Scientist: A histidine on a helix of the Death on curing protein lies among several aromatic side chains of our nanobody.

The target sequence is: MIHYLTEKELVAINYTLIKQISPTEDFGVKDPSALKAVVAQPRQNTFGAELYPTIYDKAAILFEMIINKHCFYNGNKRTAVMGLYVFLRKNKIQLVVSNKEIADYSVHVAVQKGKHRLTNEEIAKWIEINSQKIK

The starting nanobody is: EVQLVESGGGLVQAGGSLRLSCAASGFSVGDWINYWYRQAPGKEREWVAAIKRTGSTFYADSVKGRFTISRDNSKNTVYLQMNSLKPEDTAVYYCNVVELIDIDHYRRYWGQGTQVTVSS

Colleague: That is target H108, which meets binder Y35, W47 and F58. Numbering runs sequentially along each chain, without an antibody scheme. Every complex here is a computed model, and every binding outcome is a prediction rather than a measurement.

Scientist: Tighter or looser binding after R53→K with R108→I?

Colleague: Much looser, by prediction. In CDR2, R53 forms a salt bridge and a backbone hydrogen bond with target D104, while R108 in CDR3 rests against target V111. The candidate has no reliable pose, so I cannot tell which substitution is responsible.

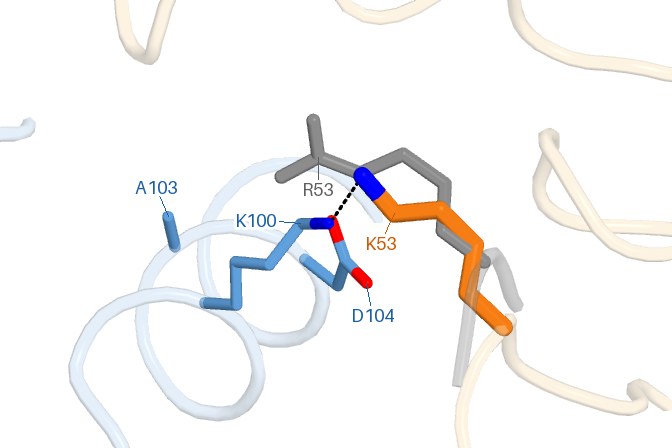
R53→K near target K100, A103 and D104, with the old side chain gray, the new one orange and target residues blue. These views use one predicted model apiece and draw its polar contacts as dashes; the description keeps to bonds found in a majority of the models.

Scientist: What would you expect T54→K with D104→T to do to binding?

Colleague: Probably weaken it greatly. Binder T54 hydrogen-bonds to target E101 beside K100, where lysine might be repelled. Binder D104 hydrogen-bonds to the target backbone at N76, K77 and R78 and pairs with R78's charge, which neutral threonine cannot do. Either change could be costly.

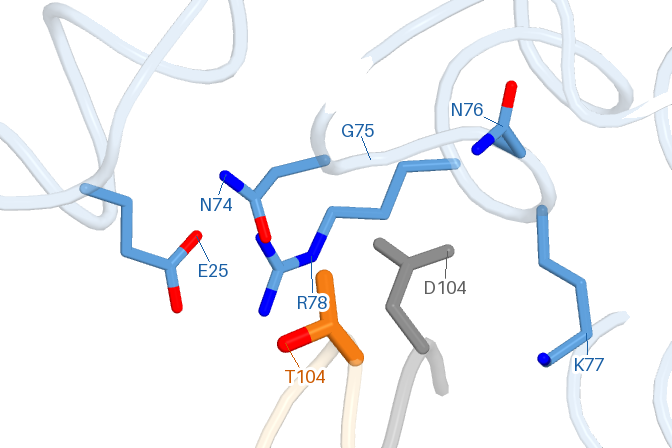
D104→T overlaid on the earlier pose, near target G75, N76, K77 and R78.

Scientist: Is the Y35→K candidate a stronger or weaker binder than the current lead?

Colleague: Far weaker, as modelled. This CDR1 tyrosine hydrogen-bonds to target H108 and lies against H108 and V111. Lysine presumably fails to replace the ring and brings a charge that is hard to bury.

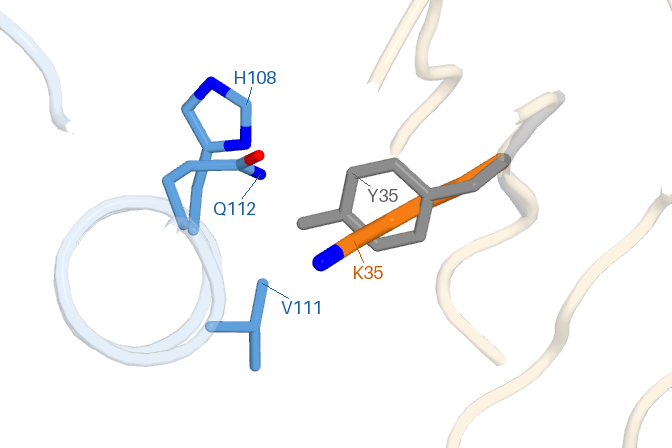
Y35→K overlaid on the earlier pose, near target H108, V111 and Q112.

Scientist: Does I33→P with R108→W enhance binding?

Colleague: No, predicted binding drops sharply. I33 in CDR1 touches target D104 and V107, and binder R108 touches V111. Proline could distort the backbone or tryptophan could crowd the site, but their effects cannot be separated.

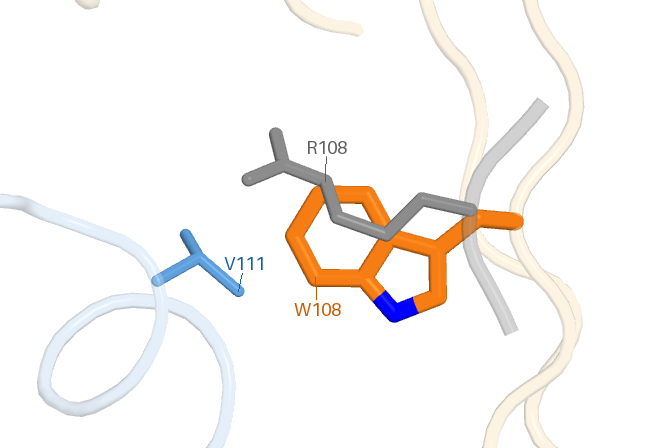
R108→W beside target V111.

Scientist: Does K52→R impair binding?

Colleague: No, predicted binding is left intact. K52 in CDR2 forms a salt bridge with target E101 and touches target D104. Arginine keeps both and adds packing against E101, so the two basic residues seem interchangeable. The starting design remains the current lead.

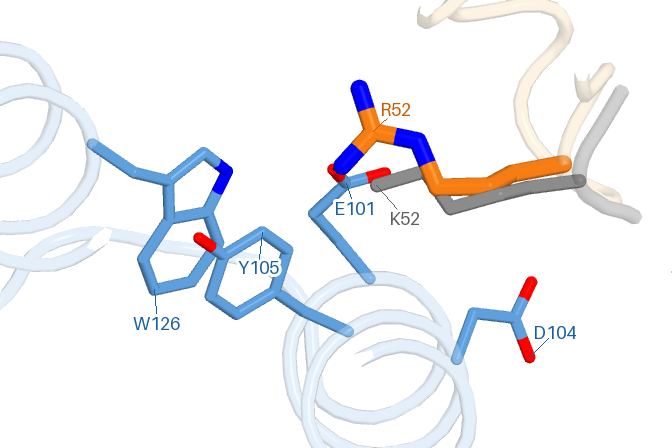
K52→R among target E101, D104, Y105 and W126.

Scientist: If D104→E and R108→Q were the only differences from the current lead, would binding stay the same?

Colleague: No, it is predicted to increase, and both are carried forward. Binder E104 keeps the backbone hydrogen bonds to target N76, K77 and R78, while its salt bridge moves from R78 to K77. Q108 gives up the contact with target V111, and binder L100 gains one with target A103. The longer acid may fit better, though neither substitution is isolated.

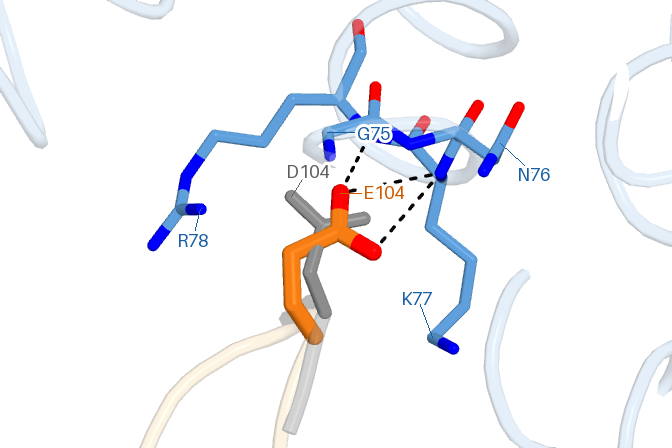
D104→E beside target G75, N76, K77 and R78.

Scientist: Tighter or looser after R53→Y?

Colleague: Predicted to be far looser. Tyrosine cannot reproduce arginine's salt bridge to target D104, and the model finds no dependable pose. Charge may not be everything, since the earlier lysine candidate also fares badly, although it carries a second substitution.

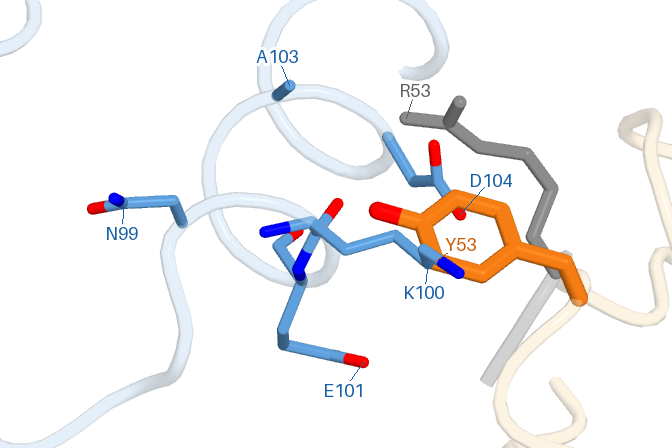
R53→Y overlaid on the earlier pose, near target K100, E101, A103 and D104.

Scientist: What should L100→W do to binding, if anything?

Colleague: Probably weaken it severely. This CDR3 leucine sits against target A103 and V107, small hydrophobic residues on the helix. Tryptophan is hydrophobic too, so the likely problem is its bulk.

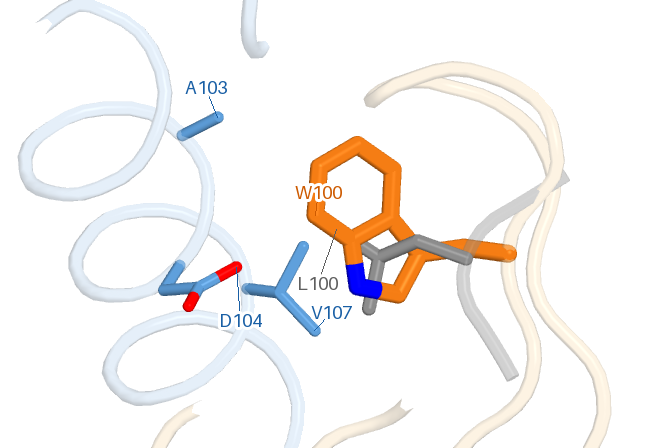
L100→W near target A103, D104 and V107.

Scientist: Is the S28→T candidate stronger or weaker than the current lead?

Colleague: Neither, it is predicted to be about on par, and is not kept. Neither residue at this CDR1 position makes lasting contact with the target. Binder W47 loses its hydrogen bond to target Q112 and L100 its contact with target A103, at no evident cost.

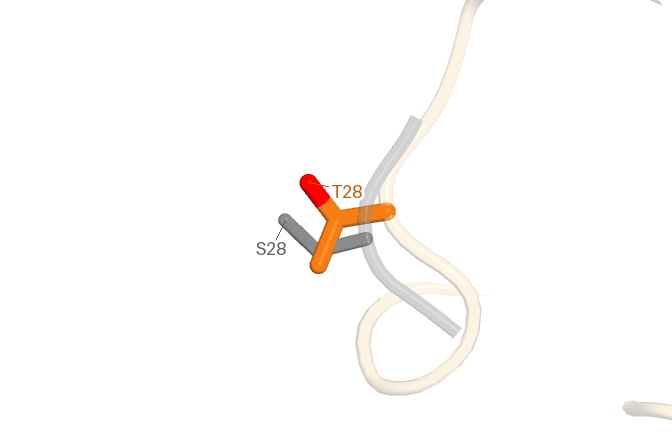
S28→T, with no target residue close enough to draw.

Scientist: Does K52→Y with H105→R enhance binding?

Colleague: No, predicted binding is essentially unaltered, so the current lead stands. Y52 trades the salt bridge for packing against target E101, D104, Y105 and H108. In CDR3, H105 only grazes target E25, and arginine makes no lasting contact. Binder Y37 gains a hydrogen bond to target Q112, while F58 leaves H108. These gains and losses may cancel.

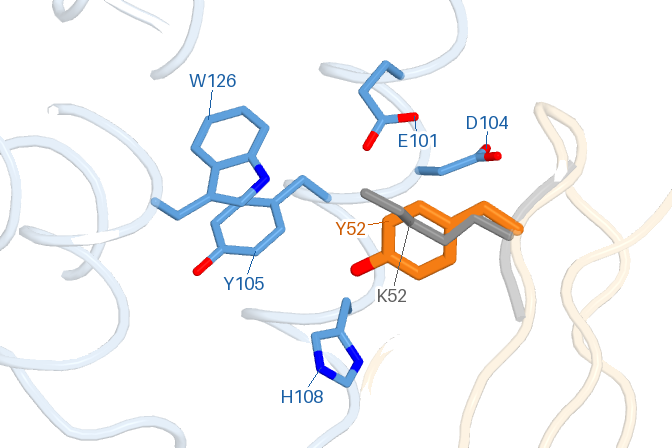
K52→Y among target E101, D104, Y105 and H108.

Scientist: Does T57→I impair binding?

Colleague: No, it improves predicted binding and joins the current lead. Neither side chain at this CDR2 position holds a target contact. Elsewhere, binder E46 gains a hydrogen bond to target H116, and K52 reaches H108 but loses its E101 salt bridge. The W47 hydrogen bond to Q112 and the F58 contact with H108 also go. The effect may be indirect, as these contacts do not clearly explain it.

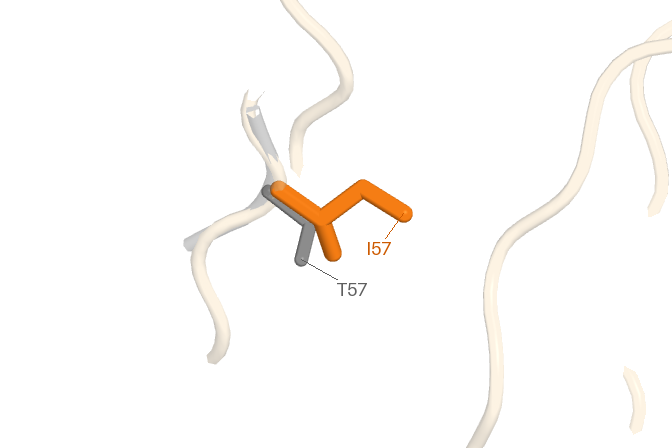
T57→I, with no target residue near enough to show.

Scientist: If Y35→E were the only difference, would binding stay the same?

Colleague: No, it is expected to fall steeply. Binder Y35 still both packs against and hydrogen-bonds to target H108. Glutamate can accept hydrogen bonds but has no ring, and with both charges faring badly here, the charge's sign seems not to be the issue.

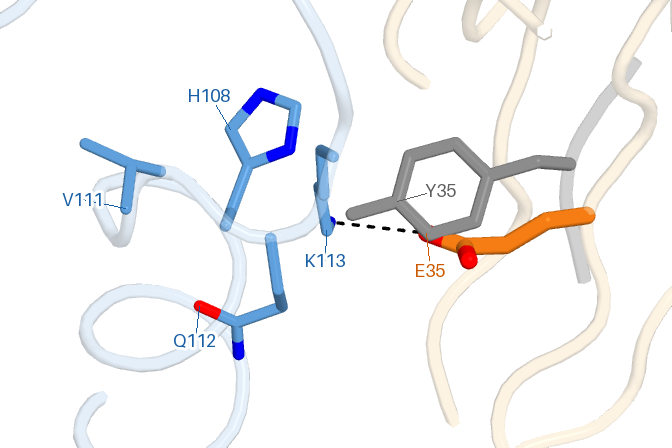
Y35→E near target H108, V111 and Q112.

Scientist: Tighter or looser after I103→E with E104→L?

Colleague: Much looser in the prediction. Binder I103 nestles against target K77, R78, A103 and S106, while E104 bonds to the K77 and R78 backbone and pairs with K77's charge. Moving the acid along by one position plausibly spoils both the packing and the polar anchor, though their shares are unknown.

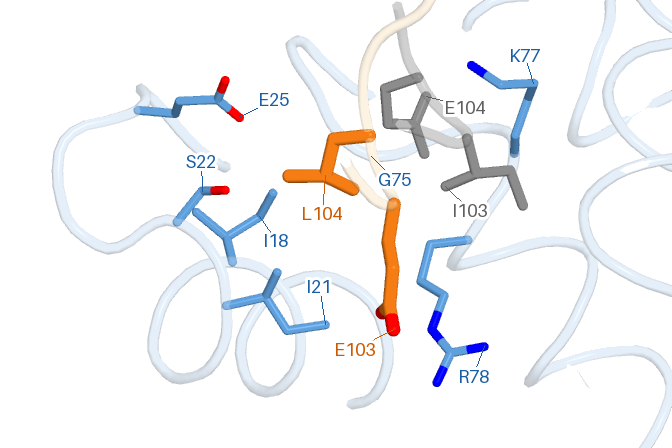
I103→E and E104→L near target E25, G75, K77 and R78.

Scientist: What would you expect from K52→Y alone on the current lead?

Colleague: Probably no real change in binding, so lysine stays. K52 now touches target D104 and H108, and tyrosine adds E101 and Y105. The broader contact brings no predicted benefit, perhaps because some cost offsets it.

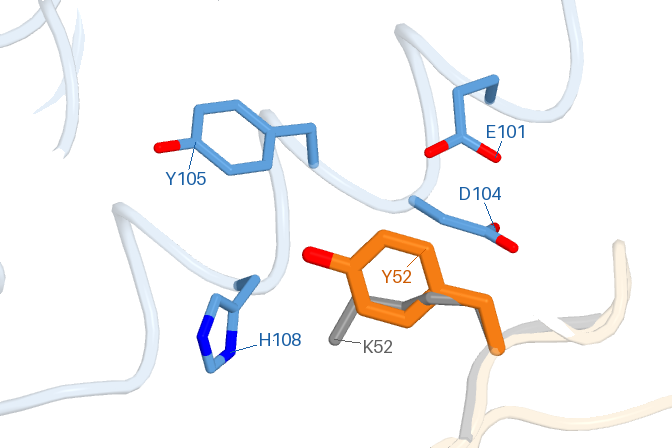
K52→Y beside target E101, D104, Y105 and H108.

Scientist: Is the Y35→Q candidate stronger or weaker than the current lead?

Colleague: Much weaker, by prediction. Glutamine is neutral and can hydrogen-bond, yet yields no trustworthy pose. Alongside lysine and glutamate, that suggests target H108 needs the tyrosine's flat ring or precisely placed hydroxyl.

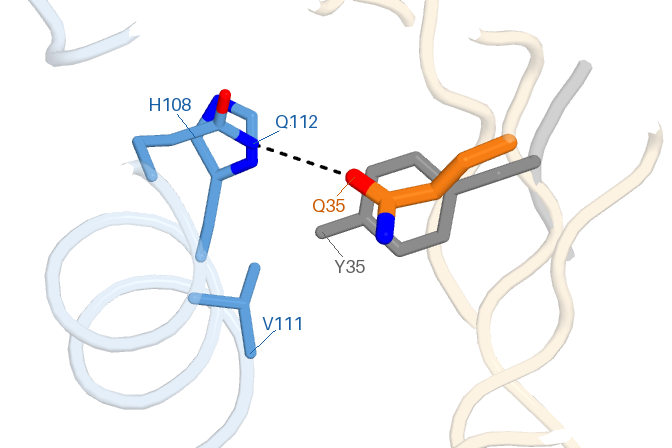
Y35→Q near target H108, V111 and Q112.

Scientist: Does E104→Y enhance binding?

Colleague: No, it greatly reduces predicted binding. Binder E104 accepts backbone hydrogen bonds from target K77 and R78 and forms a salt bridge with K77. A bulky, neutral ring is a poor stand-in. This single substitution supports the need for an acid, in line with the threonine and leucine candidates.

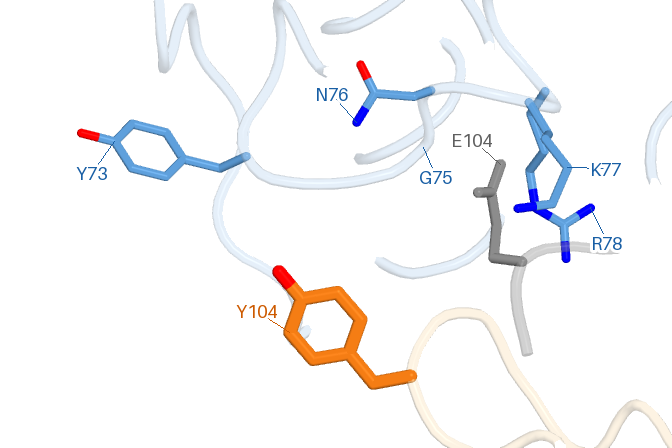
E104→Y overlaid on the earlier pose, near target G75, N76, K77 and R78.

Scientist: Does K52→F impair binding?

Colleague: No, it greatly improves predicted binding and is kept. Where lysine touches target D104 and H108, phenylalanine also covers E101 and Y105. Tyrosine reaches the same residues without a gain, so the contacts alone do not explain the difference. Perhaps the ring packs well, while a hydroxyl or charged tip is costly to bury.

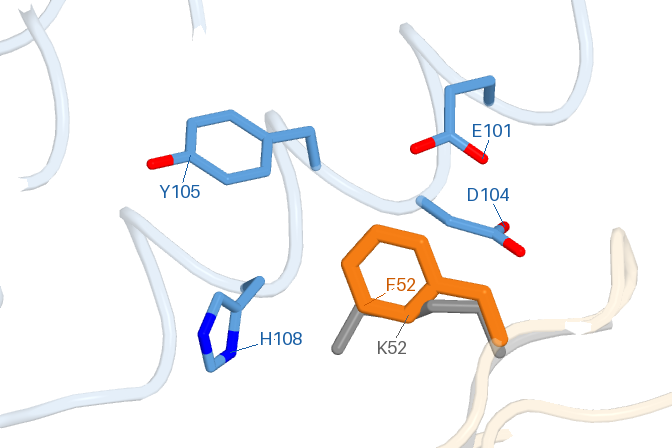
K52→F among target E101, D104, Y105 and H108.

Scientist: Which design comes out best overall?

Colleague: The one carrying K52→F, T57→I, D104→E and R108→Q. It is predicted to bind far better than the start, with a confidently modelled interface.

Its sequence is: EVQLVESGGGLVQAGGSLRLSCAASGFSVGDWINYWYRQAPGKEREWVAAIFRTGSIFYADSVKGRFTISRDNSKNTVYLQMNSLKPEDTAVYYCNVVELIDIEHYRQYWGQGTQVTVSS

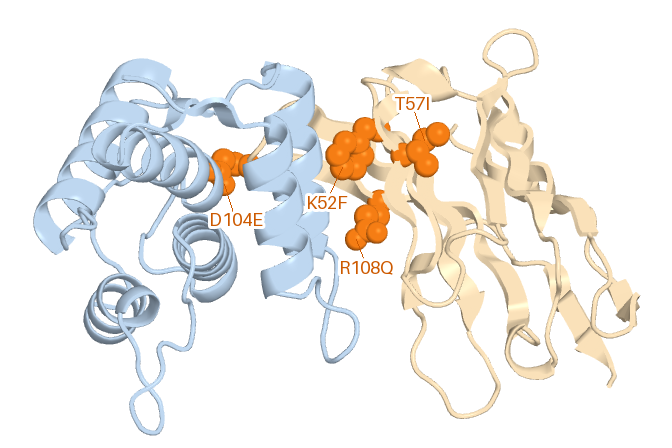
The whole final complex, with the target pale blue, the binder pale orange and side chains that differ from the start as orange spheres.

Scientist: So what does this target want from a binder?

Colleague: Along the helix bearing H108, the predictions favor tyrosine at binder position 35 and phenylalanine at 52, with arginine at 53 to pair with target D104 and leucine at 100 against target A103 and V107. At the target's G75 to R78 stretch, they favor an acid at binder 104 that accepts backbone hydrogen bonds and meets a positive charge. The best design has glutamate there, beside I103. Isoleucine at binder 57 helps without direct contact, and the arginine at 108 seems dispensable.

They disfavor charged or flexible polar replacements for binder Y35, tyrosine at 53 or 104, and tryptophan's bulk at 100. Extra contacts alone are no guarantee: at binder 52, only the ring without a hydroxyl improves predicted binding.